Designing a Minibinder for a Bacillota Restriction Endonuclease

A phenylalanine on one of the target's helices marks this site, with a tryptophan and several lysines and glutamates around it. The target is a restriction endonuclease from Bacillota, possibly a single domain of it, and the binder has 71 residues. All structures and binding outcomes here are computed predictions, and none has been measured.

Target sequence: MARTPNRFGGGSRTNEYGLFFEQTTDLNEALRDAGFDIINKYDVYYNNKFIGRSINKRAFSDVFLSANGINYLDYNSKRWDPDEAFINELTQTVYIIEKKFQSSSGSVDEKLATFPFKIYEYQKLLDPIGYDIVYIYLLSSEWFDSPKYQDYYDYMDKLNCPHYFDVLPLSAIGL

Starting binder: MKKKKSKKRREELEEELKEFDEESAEELLELLSEFLENPTDESQKKLNKLLREEDELEREIEREERKERKQ

This is the structural model for those sequences.
Amino acid sequence: MARTPNRFGGGSRTNEYGLFFEQTTDLNEALRDAGFDIINKYDVYYNNKFIGRSINKRAFSDVFLSANGINYLDYNSKRWDPDEAFINELTQTVYIIEKKFQSSSGSVDEKLATFPFKIYEYQKLLDPIGYDIVYIYLLSSEWFDSPKYQDYYDYMDKLNCPHYFDVLPLSAIGL
Amino acid sequence: MKKKKSKKRREELEEELKEFDEESAEELLELLSEFLENPTDESQKKLNKLLREEDELEREIEREERKERKQ
Repeated sequence: MARTPNRFGGGSRTNEYGLFFEQTTDLNEALRDAGFDIINKYDVYYNNKFIGRSINKRAFSDVFLSANGINYLDYNSKRWDPDEAFINELTQTVYIIEKKFQSSSGSVDEKLATFPFKIYEYQKLLDPIGYDIVYIYLLSSEWFDSPKYQDYYDYMDKLNCPHYFDVLPLSAIGL
Repeated sequence: MKKKKSKKRREELEEELKEFDEESAEELLELLSEFLENPTDESQKKLNKLLREEDELEREIEREERKERKQ
């Protein structure tokens, strides 16, 4: 039986290094709650050591890709604005975190199947600058813990797209 | 003031997005299957177009939500 954590990782102490964020909490708040320092808006430090960058939305293209000389229009016809992105310099990996808690805007279940295309498009941007990608679904169990989604979860497992309910452990982003 | 124009517009946009997603769901799966089996520039462009249209609706909704918070 899985443990049900609260907003800031309360409950059992057996998961003290888990990264707990709610659907409404951004990655920066979760990282700060876990003891990381965020400096200059994006730069993530632990014990005064730079470990990477936490970036979201348009800043992924405007700040991270731009600073590395990548213009997304040279690779894709669409700009991708991730919900959260953690650029882990320890693993040379970009962790894209797609948060799904409820469709109030008319999203349909078939969108869960799009991650292989999104991984393809992200990887094109990252290959020239030496980063791997991990694409992660963080799902609200209240909405998504249902048998109707099981084929999607099997598909994610087969294609190495990690998915988590309610809580994203630090190990999921190489911490 | 009375009923917020942006909140009423936001609800219209949310309905439009739902209809778009429902009407395009079969095409999305067909294009995705075609792309995964044999990626071509054409299949990639069709997927991008469909996903871009959805993204633009979602961005409009987000802008309307931001306007509602400013009030």

The binder's first helix lies along target residues Glu110, Ala113 and Phe117. Its second also reaches Phe117, along with Lys111 and the loop from Ser77 to Asp81. Each candidate is compared with the reference, the best design so far.

Q: What happens with glutamine in place of Leu47, on the binder's second helix?

A: Predicted affinity falls. Leu47 rests against target Phe117, whereas the candidate cannot be placed reliably. A polar amide is probably a poor partner for that aromatic ring. The reference stays.

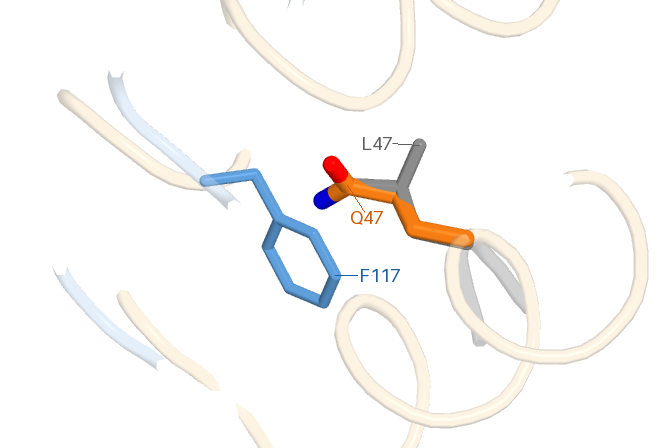
Glutamine in place of Leu47 near target Phe117, with the old side chain gray, the new one orange and target residues blue. Each close-up shows one of several predicted models, with close polar atoms joined by dashes; a bond that most other predictions lack is treated as absent in the text.

Q: What about aspartate in place of Arg52, on the same helix?

A: The modelled interaction gets much stronger. Arg52 hydrogen-bonds to the backbone of target Ser77, while Asp52 lies against target Lys78. Binder Asn48 takes over the backbone bond and leaves Phe117. No new salt bridge appears, but a negative charge plausibly suits a loop carrying Lys78 and Arg79. This candidate becomes the reference.

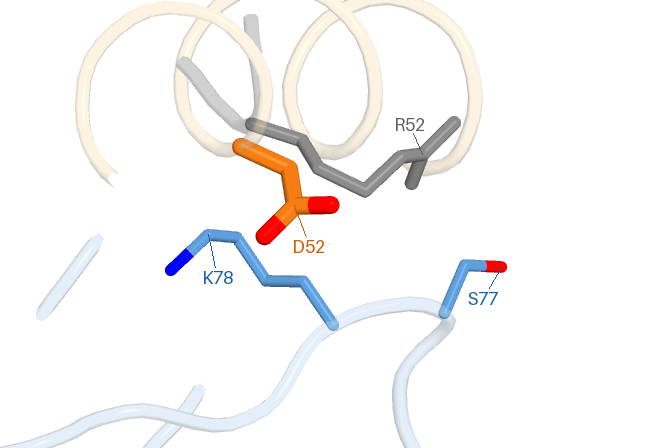
Aspartate in place of Arg52, with target Ser77 and Lys78.

Q: How does isoleucine fare in place of Asp52?

A: Predicted affinity drops sharply. Isoleucine touches target Ser77 as well as Lys78, but binder Asn48 loses its Ser77 backbone bond and its Lys78 contact, returning to Phe117. Added contact apparently cannot replace the negative charge, so Asp52 stays.

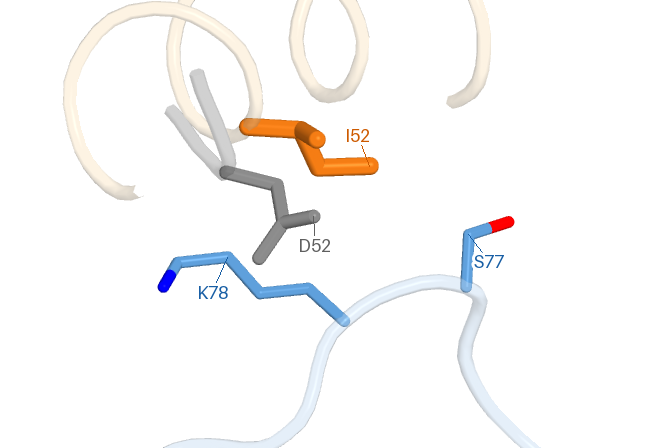
Isoleucine in place of Asp52, with target Ser77 and Lys78.

Q: What follows from arginine in place of Glu54, on the second helix?

A: The modelled interaction becomes far weaker. Glu54 forms a salt bridge with target Lys111, and with arginine no dependable arrangement emerges. Reversing the charge likely turns attraction into repulsion. Glu54 is kept.

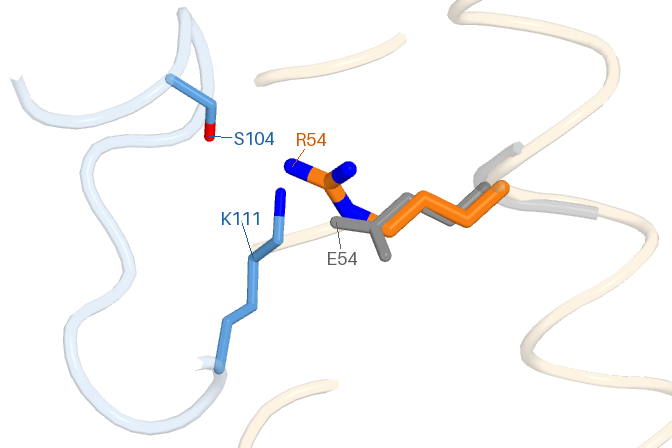
Arginine in place of Glu54, overlaid on the earlier design's pose, with target Ser104 and Lys111.

Q: What does lysine do in place of Ala25, on the first helix?

A: Predicted affinity falls steeply. Both side chains touch target Glu110, but lysine makes no salt bridge with it, and binder Asn48 loses hydrogen bonds to the Ser77 backbone and Glu121. The longer side chain may shift the whole binder. Alanine remains.

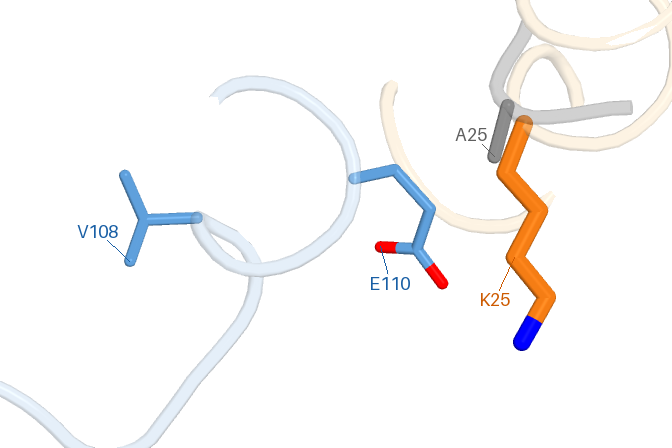
Lysine in place of Ala25, with target Val108 and Glu110.

Q: And leucine in place of Phe35, also on the first helix?

A: The modelled interaction weakens greatly. Phe35 nestles against target Phe117 and Tyr120, while the leucine candidate's position is uncertain. Leucine is hydrophobic too, but may lack the reach and flat face to meet both rings. Phe35 stays.

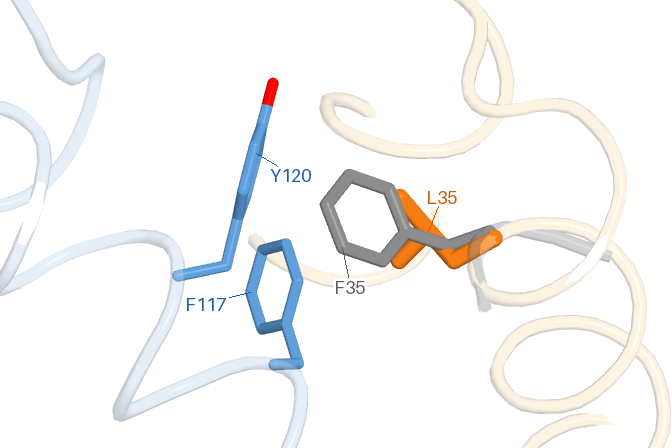
Leucine in place of Phe35, with target Phe117 and Tyr120.

Q: What comes of phenylalanine in place of Asp21, on the first helix?

A: There is a large fall in predicted affinity. Asp21 only grazes target Lys111, yet the swap leaves no trustworthy model of the complex. That faint contact explains little, though a bulky ring may fit badly in this polar corner. The reference holds.

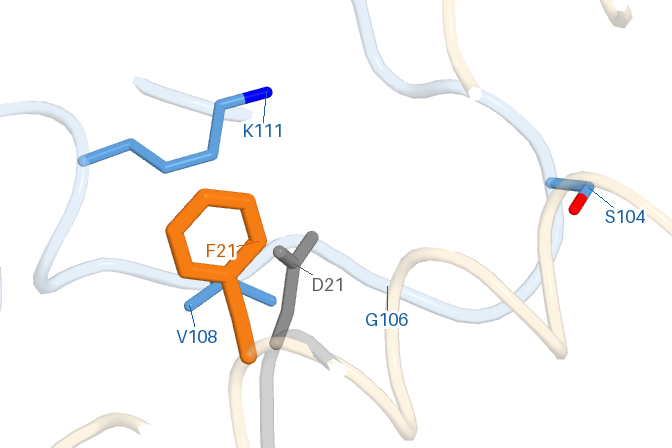
Phenylalanine in place of Asp21, with target Ser104, Gly106, Val108 and Lys111.

Q: How about leucine in place of Lys18, earlier in that helix?

A: Predicted affinity is about level. Lys18 touches target Ser105, whereas leucine finds no consistent partner. Binder Asp21 gains a salt bridge with Lys111, while binder Asn48 loses its bonds to the Ser77 backbone and Glu121. These changes may offset each other, and the swap is not adopted.

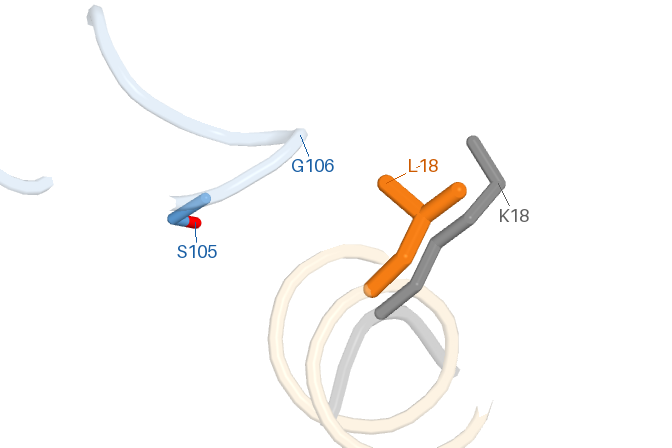
Leucine in place of Lys18, with target Ser105 and Gly106.

Q: What happens with tyrosine in place of Gln44, on the second helix?

A: The modelled interaction is much weaker. Gln44 touches target Phe117 and hydrogen-bonds to Asn76, Glu121, Lys124 and the Tyr75 backbone. With tyrosine, the binder has no convincing placement, perhaps because the ring crowds this polar cluster. The reference is unchanged.

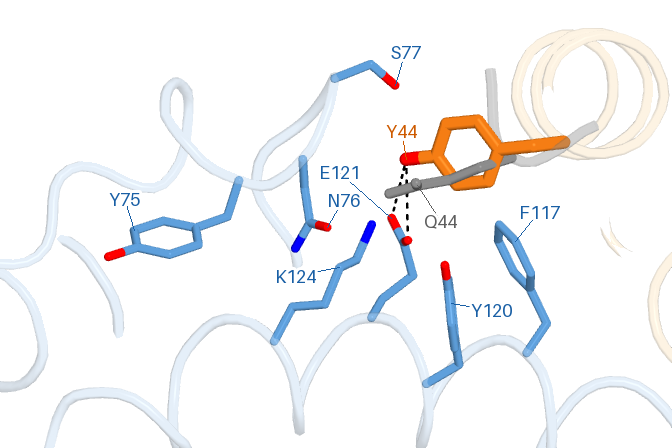
Tyrosine in place of Gln44, with target Tyr75, Asn76, Ser77, Phe117, Tyr120, Glu121 and Lys124.

Q: What is the effect of glutamate in place of Leu51, on the second helix?

A: Predicted affinity declines. Leu51 sits against target Lys78, Trp80 and Phe117. Glutamate keeps Lys78 and Trp80 and forms a salt bridge with Lys111, while binder Leu17 gains contact with Gly106. It loses Phe117, however, suggesting that hydrophobic contact matters more here than an ion pair. The swap is dropped.

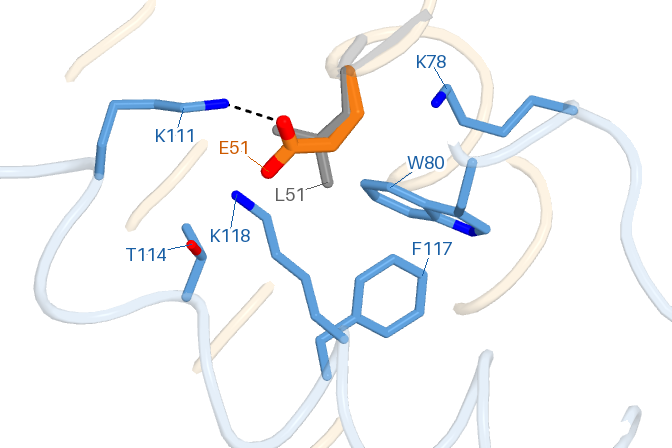
Glutamate in place of Leu51, with target Lys78, Trp80, Lys111, Thr114, Phe117 and Lys118.

Q: What if both helices change, with serine in place of Glu22, valine in place of Leu36, tryptophan in place of Leu47 and tyrosine in place of Asn48?

A: Predicted affinity plunges. In the reference, Glu22 brushes target Gly106, and Leu36 brushes Pro116 and Tyr155. Leu47 meets Phe117, while Asn48 touches Lys78 and bonds to Glu121 and the Ser77 backbone. The candidate cannot be positioned reliably. The new rings may crowd the interface, but no single swap can be blamed, and none is kept.

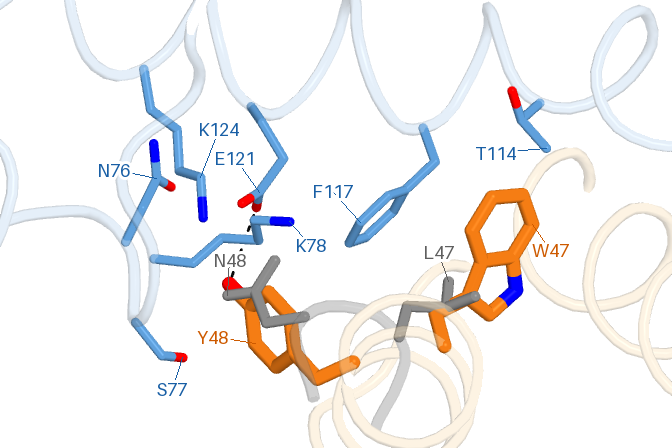
Tyrosine in place of Asn48 and tryptophan in place of Leu47, with target Asn76, Ser77, Lys78, Thr114, Phe117, Glu121 and Lys124.

Q: How does glutamate fare in place of Gln44?

A: The modelled interaction gets stronger. Glu44 still touches target Phe117 and Glu121, and trades glutamine's hydrogen bonds for a salt bridge with Lys124. Binder Asp21 also pairs with Lys111, although Leu28 leaves Glu110 and Asn48 loses its Ser77 backbone bond. The salt bridges seem to outweigh these losses and the like charge of Glu121. This is the new reference.

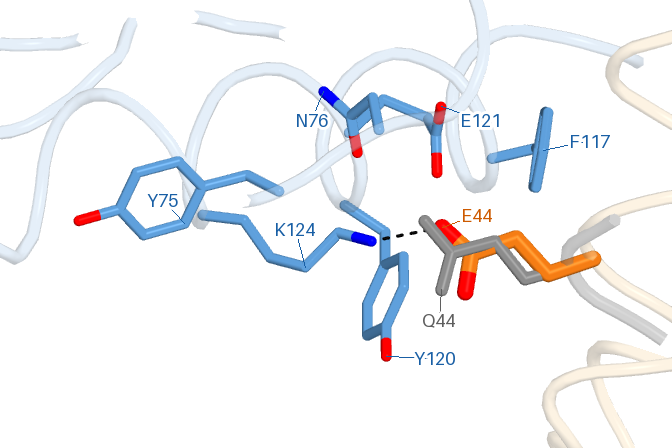
Glutamate in place of Gln44, with target Tyr75, Asn76, Phe117, Tyr120, Glu121 and Lys124.

Q: What does phenylalanine do in place of Leu32, on the first helix?

A: Predicted affinity falls a long way. Leu32 fits against target Ala113 and Thr114, and the candidate yields no credible complex. There is probably too little room for a rigid ring so close to the target's helix. Leu32 stays.

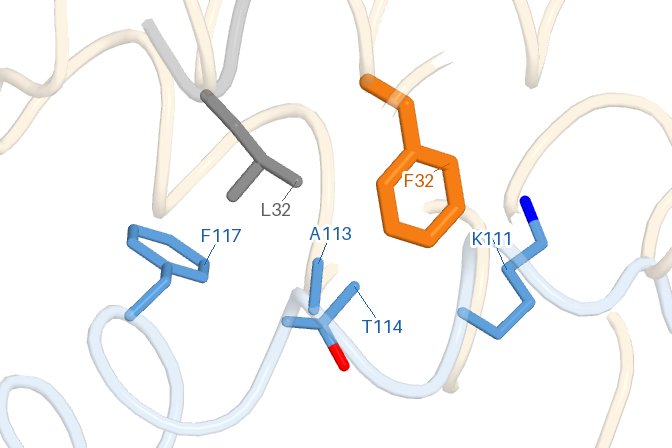
Phenylalanine in place of Leu32, overlaid on the earlier design's pose, with target Lys111, Ala113, Thr114 and Phe117.

Q: What results from combining methionine in place of Leu29, arginine in place of Lys45, glutamate in place of Asn48 and phenylalanine in place of Leu51?

A: Predicted affinity rises. On the first helix, Met29 keeps leucine's contact with target Glu110, while Leu28 leaves Lys111. On the second, Arg45 skims Ser77 as lysine does. Glu48 retains asparagine's Ser77 bond and Lys78 contact, adding a Ser77 backbone bond and contact with Phe117, but it loses the bond to Glu121 and sits near that like charge. Phe51 extends leucine's contact with Trp80 and Phe117 to Lys78, Thr114 and Lys118. Fuller packing may explain the gain, though no swap can be credited alone. All four enter the reference.

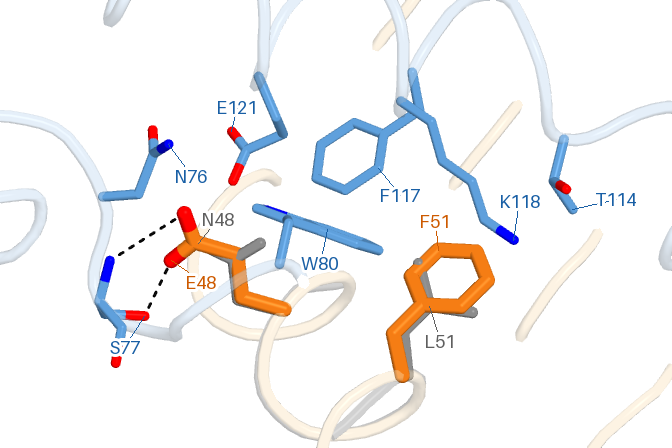
Glutamate in place of Asn48 and phenylalanine in place of Leu51, with target Asn76, Ser77, Trp80, Thr114, Phe117, Lys118 and Glu121.

Q: What happens with lysine in place of Leu47?

A: The modelled interaction gets far weaker. Leucine lies against target Phe117, while lysine leaves the binder's placement unresolved. As with glutamine, a polar group probably suits this hydrophobic spot poorly. Leu47 is retained.

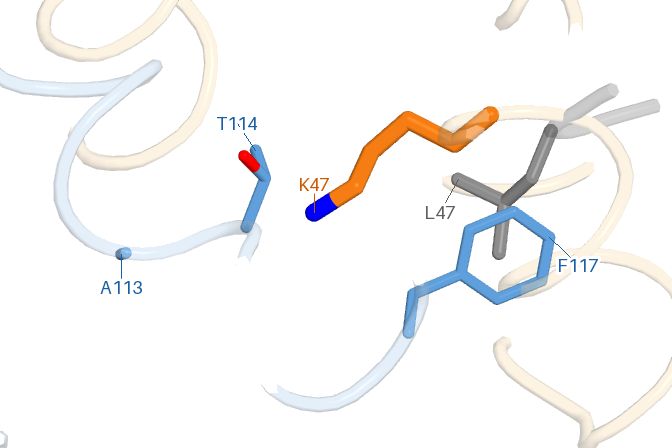
Lysine in place of Leu47, overlaid on the earlier design's pose, with target Ala113, Thr114 and Phe117.

The best design overall carries Met29, Glu44, Arg45, Glu48, Phe51 and Asp52. Its interface is modelled with confidence, and its predicted affinity is far above that of the start.

Final binder: MKKKKSKKRREELEEELKEFDEESAEELMELLSEFLENPTDESERKLEKLFDEEDELEREIEREERKERKQ

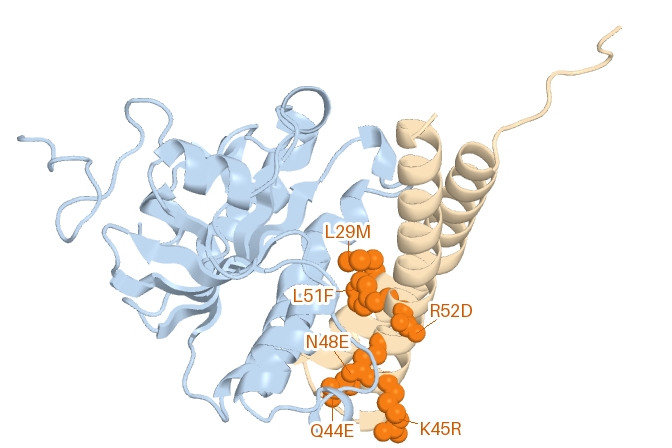
The final complex, with the target pale blue, the binder pale orange and side chains that differ from the start as orange spheres.

The predictions favor a hydrophobic core around target Phe117: an aromatic ring at binder position 35, leucine at 47 and a nonpolar residue at 51, where the best design has phenylalanine. Along the target's helix, they favor alanine at binder position 25 and leucine at 32.

Around that core, they favor acidic binder residues facing the target's lysines: Asp21 and Glu54 at Lys111, Glu44 at Lys124 and Asp52 at Lys78. In the final model, binder Glu48 also bonds to Ser77, and binder Asp55, Arg59 and Glu62 pair with Lys78, Asp81 and Lys57 respectively, though none of these is tested alone. The predictions argue against polar side chains at binder position 47, glutamate at 51, positive charge at 25, 52 or 54, isoleucine at 52, and bulky rings at 21, 32 or 44.